Nanobody design against a Jiella RelE/ParE family toxin

A tyrosine stands partway along a helix of the target, offering both an aromatic ring and a hydroxyl group, with hydrophobic and charged side chains nearby. The target is a RelE/ParE family toxin from a type II toxin-antitoxin system of Jiella, and the binder is a 118-residue nanobody. All structures here are computational predictions, and every outcome comes from evaluating the modelled interface, not from measurement.

Target sequence: MSRLHFTPAADRDLAAIYIYSYARFGQAQADRYVTEIVRRCEAVASGRLPSRDASRYRKGLRSHRTGSHIVFHLDSGRGELLVVRILHSRMRLDDHL

Starting nanobody: QVQLVESGGGLVQPGGSLRLSCVASGFTLDYFFLNWFRQAPGKEREFVAGVFSPTGFAYYADSVKGRFTVSRDDAKNTVYLQMNSLKPEDTGVYYCKRIDYDEPTTLWGQGTQVTVSS

Structure prediction before any mutation:
């Protein structure tokens, strides 16, 4: 339960994703999409899903994809994960990391 | 038994305030979204506001931003919707809803009636 932590920026990212998805695709799609983002974060934290090296943006940074978004995170040890940002894959990532 | 129970609805004049409560039973506020929706007669439920449970981060529909505030009290396992500057178009049954990340399941409360009328 305390496996995942979110920065204030990641909180804002996730909320914005929900609001956008709700407006564009409706409640059911928005619900599924944001719960899948969180579920995959948990899976990465527990070692059930791999992550990719993202250290070109910031030392120690890793990432994984969920749908049209890339989740960026730091390993805080002992299966704990700090989610730093959740950015759309079409963004210029250098500008946001 | 897992459930959500809304309360705090009532009749209020335009410009008035109400505070709604959503009490959770059978689970703790963890990794999920707890959203408020409302439904006017003959209309579909519409999103009002929500909170991402792990951090308490709140978010709002444009129609209520600046007038409504979501908060929570973890000790009481309760999420609140403070509604200020109420308008007749805010009239409806207000529901709280949990969206759990473990399984794609939705849990709705029974609703509480809010009537804004002069």
């Amino acid at each position: 339960m305390s496996r995942l932590h979110f920065t204030p920026a990641a909180d804002r990212d996730l909320a914005a994703i929900y609001i956008y998805s709700y407006a564009r695709f409706g409640q059911a799609q928005a619900d599924r999409y944001v719960t899948e983002i969180v579920r995959r974060c948990e899976a990465v934290a527990s070692g059930r899903l791999p992550s990719r090296d993202a250290s070109r943006y910031r030392k120690g940074l890793r990432s994984h994809r969920t749908g049209s978004h890339i989740v960026f995170h730091l390993d805080s040890g002992r299966g704990e994960l700090l989610v730093v940002r959740i950015l759309h894959s079409r963004m210029r990532l250098d500008d946001h990391l | 038994q897992v459930q959500l129970v809304e309360s705090g609805g009532g009749l209020v004049q335009p410009g008035g305030s109400l505070r709604l409560s959503c009490v959770a039973s059978g689970f703790t506020l963890d990794y999920f979204f707890l959203n408020w929706f409302r439904q006017a007669p003959g209309k579909e439920r519409e999103f009002v506001a929500g909170v991402f449970s792990p951090t308490g981060f709140a978010y709002y529909a444009d129609s209520v931003k600046g007038r409504f505030t979501v908060s929570r009290d973890d000790a009481k396992n309760t999420v609140y919707l403070q509604m200020n500057s109420l308008k007749p178009e805010d009239t409806g049954v207000y529901y709280c809803k949990r969206i759990d990340y473990d399984e794609p399941t939705t849990l709705w409360g029974q609703g509480t009636q809010v009537t804004v009328s002069s």

Numbering runs sequentially along each chain and follows no antibody scheme. The tyrosine is target Y18. At the start, binder N35, F47 and Y59 surround it, binder F33 and F52 cover target L14 and V38, and CDR3 lies along the helix running from target D31 to E42. Each step makes replacements in the working design, the best so far, and is compared with it.

Step 1 is I99L in CDR3, which is expected to help. Leucine touches target D31 and T35 just as isoleucine does. Elsewhere, binder R45 gains a backbone hydrogen bond to target Y22, while binder Y59 leaves target Y18 and binder K97 leaves target Q27. Moving the side-chain branch may let the loop settle differently, but the contacts give no clear reason for the gain. L99 enters the working design.

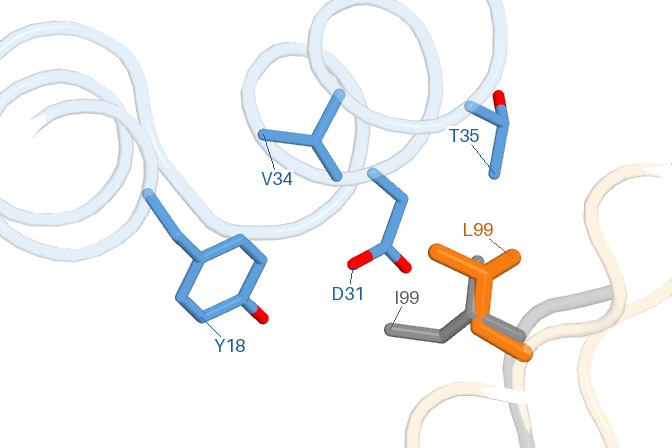
I99L beside target Y18, D31, V34 and T35, with the old side chain in gray, the new one in orange and target residues in blue. Only one of the repeated predictions is pictured each time, with dashes for its possible hydrogen bonds; the text goes by what most predictions agree on, which may be fewer bonds.

Step 2, Y101T in CDR3, is predicted to make little difference. Tyrosine reaches target M1, T35, V38 and R39, whereas the shorter threonine keeps only T35 and V38. Binder Y31 meanwhile picks up target L4 and E42, including a hydrogen bond to the L4 backbone, which may offset the loss. The working design is unchanged.

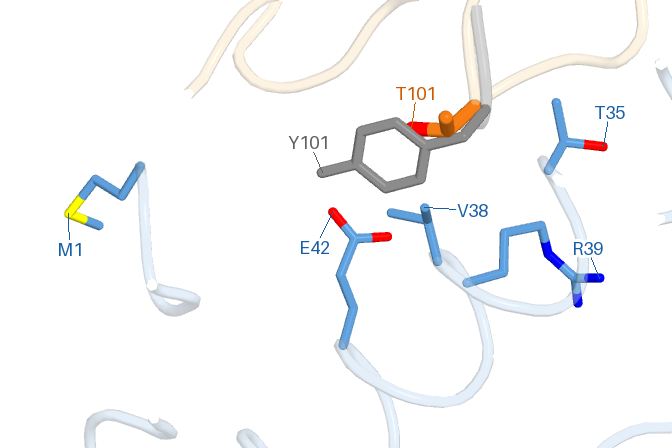
Y101T with target M1, T35, V38, R39 and E42.

Step 3 combines L29S+Y101T and is predicted to be helpful. T101 now touches target V38 and hydrogen bonds to target E42, a suitable partner for its hydroxyl. Binder Y31 makes the same gains as before, and binder L99 loses target T35. Position 29 in CDR1 has no lasting contact with the target as either residue. Since Y101T alone was neutral, the serine seems to contribute indirectly, perhaps only in this pairing. Both are carried forward.

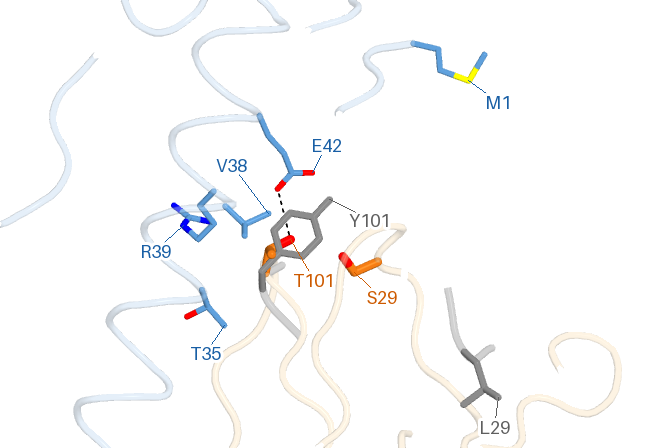
Y101T+L29S with target M1, T35, V38, R39 and E42.

In step 4, P54Q+F57V+D102S+T105D is expected to help. In CDR2, Q54 reaches target F6, which proline did not, and V57 keeps target D11 and R12 while giving up A15. Neighbouring binder F52 and T55 gain target D11 and P8, respectively. In CDR3, D102S removes a negative charge close to target E42, plausibly relieving repulsion, while position 105 stays off the target. No single replacement can take the credit, and all four join the working design.

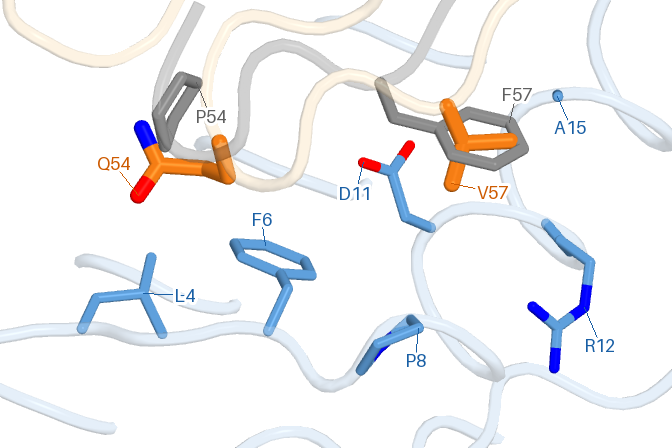
F57V+P54Q with target L4, F6, P8, D11, R12 and A15.

Step 5 tries V57A, and the change is predicted to be harmful. Valine rests against target D11 and R12, but alanine has only a backbone hydrogen bond to D11. Binder T55 also loses target P8 and its own backbone bond to D11. A lone methyl group is probably too small to support this part of CDR2, so valine stays.

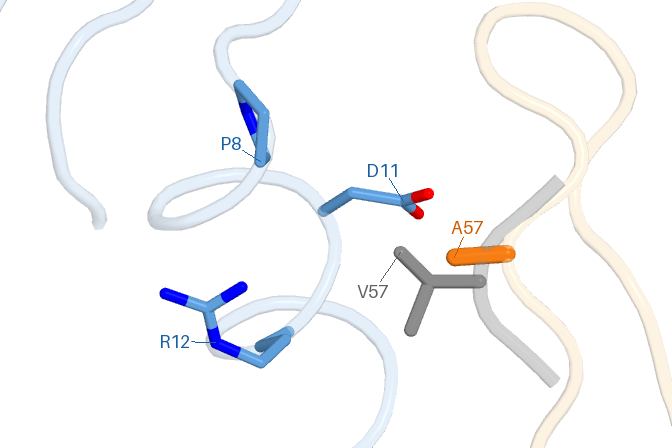
V57A with target P8, D11 and R12.

Step 6 makes F52M+V57I+Y59V+L99W, a set expected to hurt. The nanobody moves on the target. W99 spreads across target Y18, D31, V34 and V38 and hydrogen bonds to T35, while I57 trades target D11 for P8. M52 lacks phenylalanine's contacts with target F6, L14 and V38, V59 misses target Y18, and binder Y31 leaves target L4. The tryptophan's wider reach apparently does not make up for the losses, though the effects cannot be separated. None is kept.

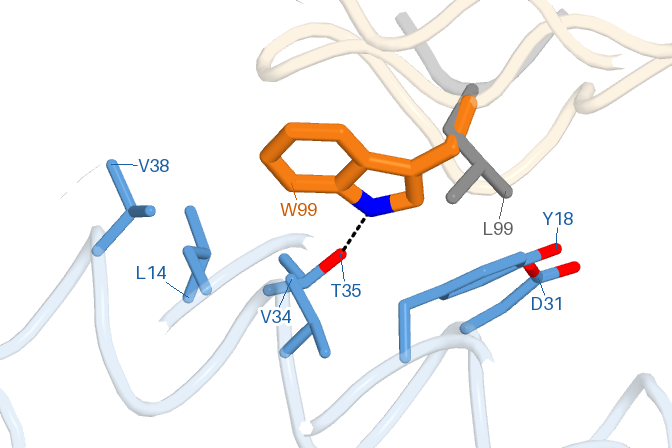
L99W with target L14, Y18, D31, V34, T35 and V38, the old binder being laid onto the new pose.

Step 7, K97A at the base of CDR3, is predicted to be helpful. Lysine forms a salt bridge with target D31, while alanine does not reach the target. The one new contact is a backbone hydrogen bond from binder G56 to target D11, over in CDR2. Confining a lysine and stripping away its water can cost more than a salt bridge returns, which may be the case here, but the contacts alone do not explain the result. The working design takes A97.

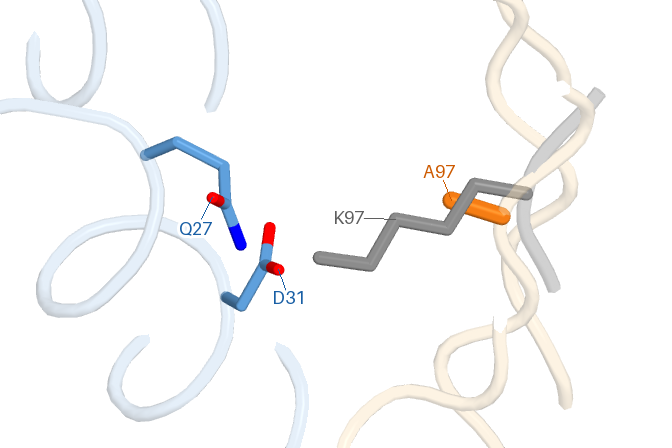
K97A with target Q27 and D31.

Step 8 is G56K in CDR2, and it is expected to hurt badly. Glycine's backbone bond to target D11 disappears, and lysine finds no partner despite that nearby acid. Binder F52 loses target D11, binder T55 loses target P8, and binder Y31 loses target F6. Glycine allows backbone angles that other residues resist, and this turn may depend on them. G56 stays.

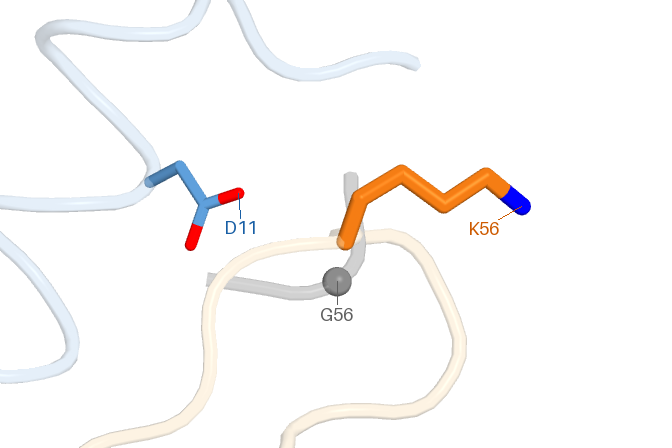
G56K with target D11.

With F33L in CDR1, step 9 is predicted to be very harmful. Phenylalanine spans target L14, V34 and V38, a hydrophobic patch shared between helices. Leucine touches only target Y18, and the same binder Y31, F52 and T55 contacts are lost as in step 8. Being hydrophobic seems insufficient without the ring's reach and shape. The replacement is dropped.

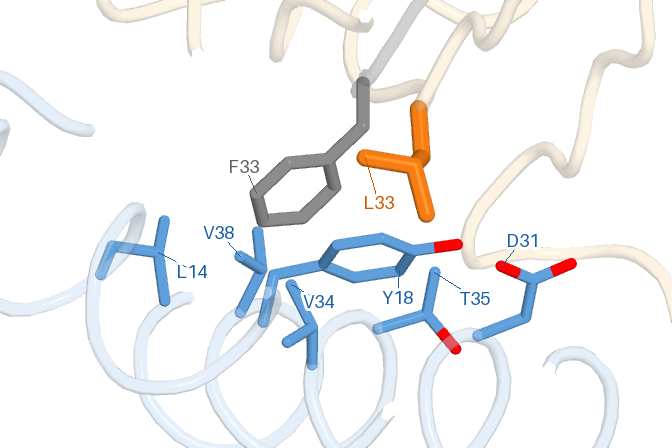
F33L with target L14, Y18, D31, V34, T35 and V38.

Step 10 tests F33S, which is expected to hurt. Serine leaves the patch without any contact from this position, and binder Y31 comes away from target L4 and E42. Binder Q54 gains a hydrogen bond to the target L4 backbone. The penalty is smaller than leucine's, for reasons the contacts leave unclear, but both results suggest that the patch needs the ring. F33 remains.

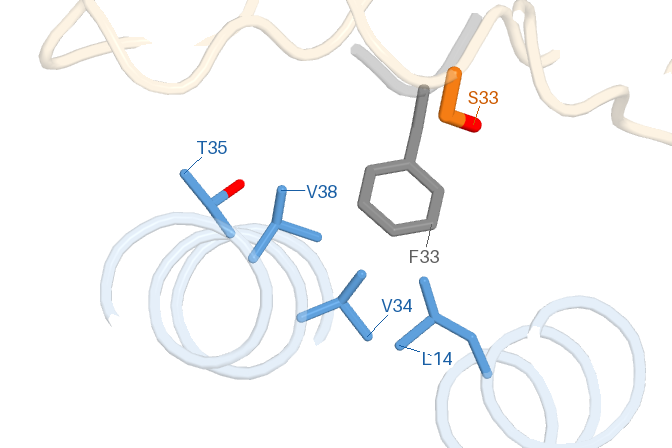
F33S with target L14, V34, T35 and V38.

For step 11, F52Y in CDR2, the predicted harm is large. Phenylalanine sits among target F6, D11, L14 and V38, whereas tyrosine retains only F6 and L14. Binder Y31 and Q54 both lose target F6 as well. The added hydroxyl probably finds neither room nor a partner in this mostly nonpolar spot, displacing the ring and its neighbours. The working design keeps F52.

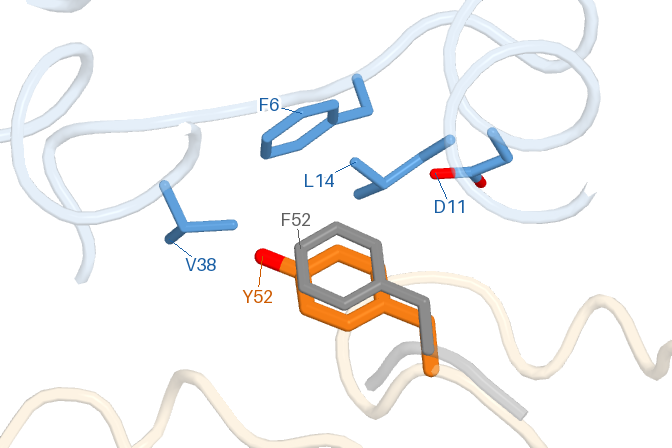
F52Y with target F6, D11, L14 and V38.

Step 12, Y59L at the end of CDR2, is expected to hurt considerably. Leucine preserves contact with target A15 and I19 but not with Y18, as valine did in step 6. Farther away, binder Y31 loses target L4 and E42. An aromatic ring appears better able to cover this stretch of helix, and Y59 is retained.

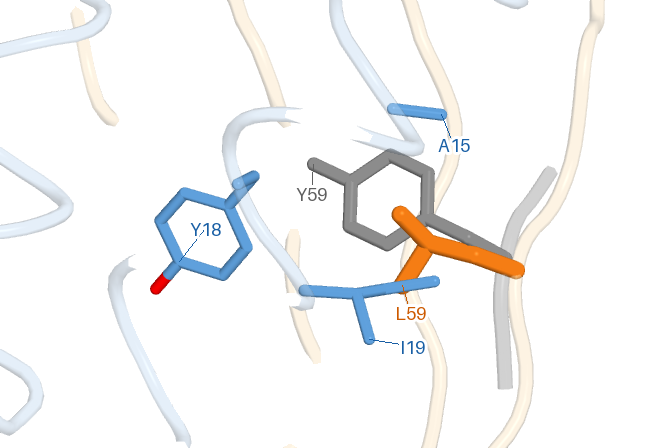
Y59L with target A15, Y18 and I19.

Step 13 introduces T101R and is predicted to be strongly harmful. In the working design, threonine touches target V38 and R39, bonds to R39 through the backbone, and hydrogen bonds to E42. Arginine forms a salt bridge with target E42 but abandons V38 and R39, and binder G56 loses its bond to target D11. The charge pair seems a poor exchange for a close fit, and target R39 may also repel the new positive charge. T101 stays.

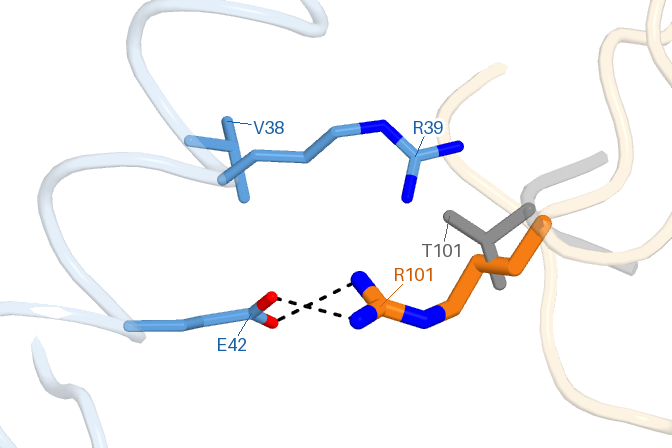
T101R with target V38, R39 and E42, the old binder being laid onto the new pose.

In step 14, Y31W in CDR1 is expected to hurt. Both rings contact target L4, F6, V38 and E42. Tryptophan adds a hydrogen bond to E42 but lacks tyrosine's bonds to target S2 and the L4 backbone, and binder Q54 and T55 lose contacts too. Tyrosine's size and hydroxyl probably suit the target's N-terminal segment better, so it is kept.

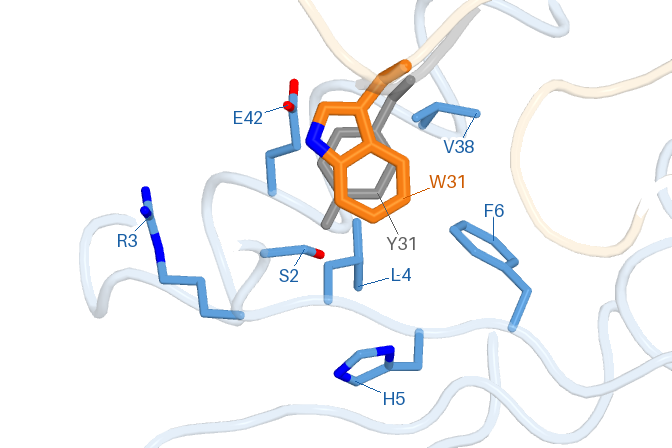
Y31W with target S2, R3, L4, H5, F6, V38 and E42.

Step 15 is D100T in CDR3, predicted to be harmful. Either residue only grazes target T35 and R39, so direct contact explains little. Binder E103 loses its backbone hydrogen bond to target R39, and binder Y31 loses target F6. Aspartate may help shape the loop or complement the arginine's charge from a distance. D100 remains.

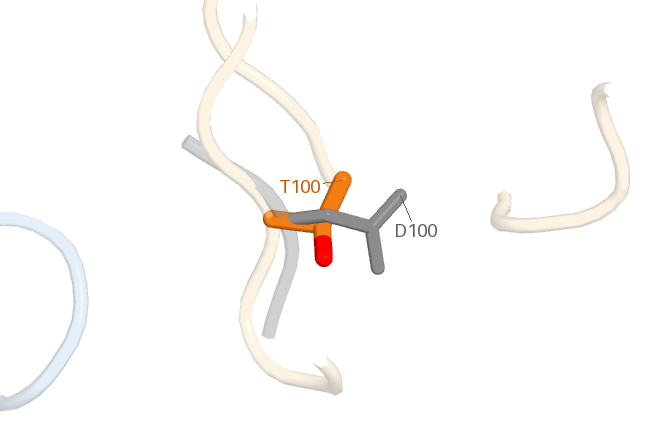
D100T, with no target residue near enough to be drawn.

Step 16 brings Y59N, which is expected to hurt a great deal. Asparagine hydrogen bonds to target D11 and still touches A15, but gives up Y18 and I19. Binder N35 also loses target Y18, hydrogen bond included, and binder F33 loses target V38. Like leucine and valine here, asparagine misses Y18, which supports the inference that this position needs its ring. It is not adopted.

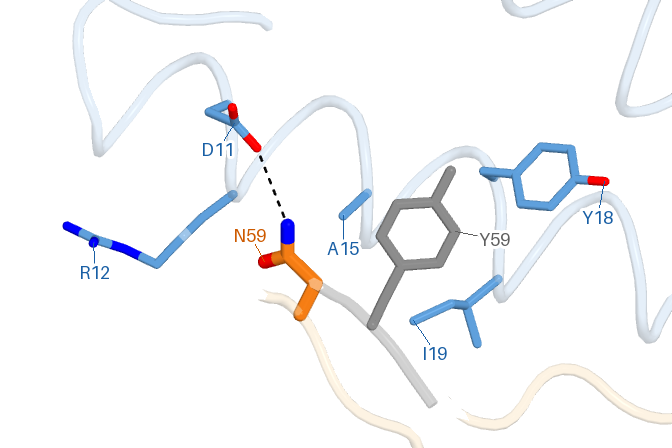
Y59N with target D11, R12, A15, Y18 and I19.

Step 17 pairs D100H+T101V, with a result predicted to be very harmful. H100 only brushes target T35. Valine resembles threonine in shape and keeps target V38 and the backbone bond to R39, but has no hydroxyl for E42. Binder N35, T55 and Y31 also lose contact with target Y18, P8 and F6, respectively. The missing hydroxyl and the missing negative charge could each contribute, and neither replacement is kept.

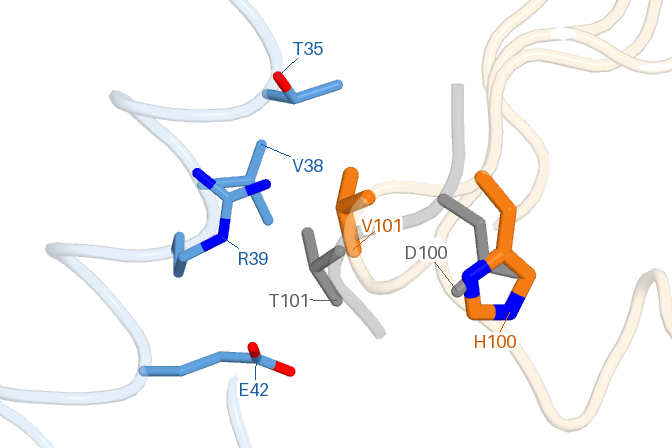
T101V+D100H with target T35, V38, R39 and E42.

The best design overall is the one from step 7, carrying L29S+P54Q+F57V+K97A+I99L+Y101T+D102S+T105D. It is predicted to be far better than the starting nanobody, and its interface is modelled with confidence.

Final nanobody: QVQLVESGGGLVQPGGSLRLSCVASGFTSDYFFLNWFRQAPGKEREFVAGVFSQTGVAYYADSVKGRFTVSRDDAKNTVYLQMNSLKPEDTGVYYCARLDTSEPDTLWGQGTQVTVSS

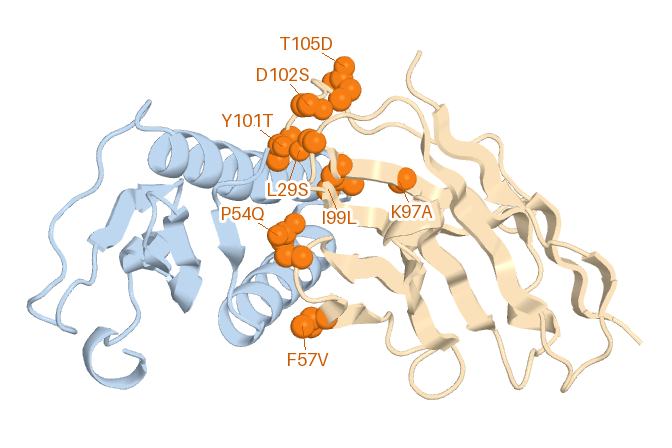
The final complex, with the target in pale blue, the binder in pale orange and side chains that differ from the start as orange spheres.

For this target, the predictions favor well-fitted aromatic rings at the core: binder F33 over target L14, V34 and V38, binder F52 beside target F6 and L14, and binder Y59 along target A15, Y18 and I19. Binder Y31 adds a ring and hydrogen bonds at the target's N-terminus. Binder N35 and framework residues F37, F47 and W108 cover target Y18, Y22 and Q27, though none of them was varied.

Around that core, the predictions favor a compact CDR2 turn against target D11, with glycine at 56 and valine over alanine at 57. In CDR3 they favor alanine at 97, leucine at 99, aspartate at 100, and a small hydroxyl-bearing residue at 101 facing target E42. They argue against removing or enlarging the core rings, against a side chain as long as lysine at 56, and possibly against an acid close to target E42. A salt bridge alone is a poor guide, since at both 97 and 101 the modelled interface fares better with a small uncharged residue.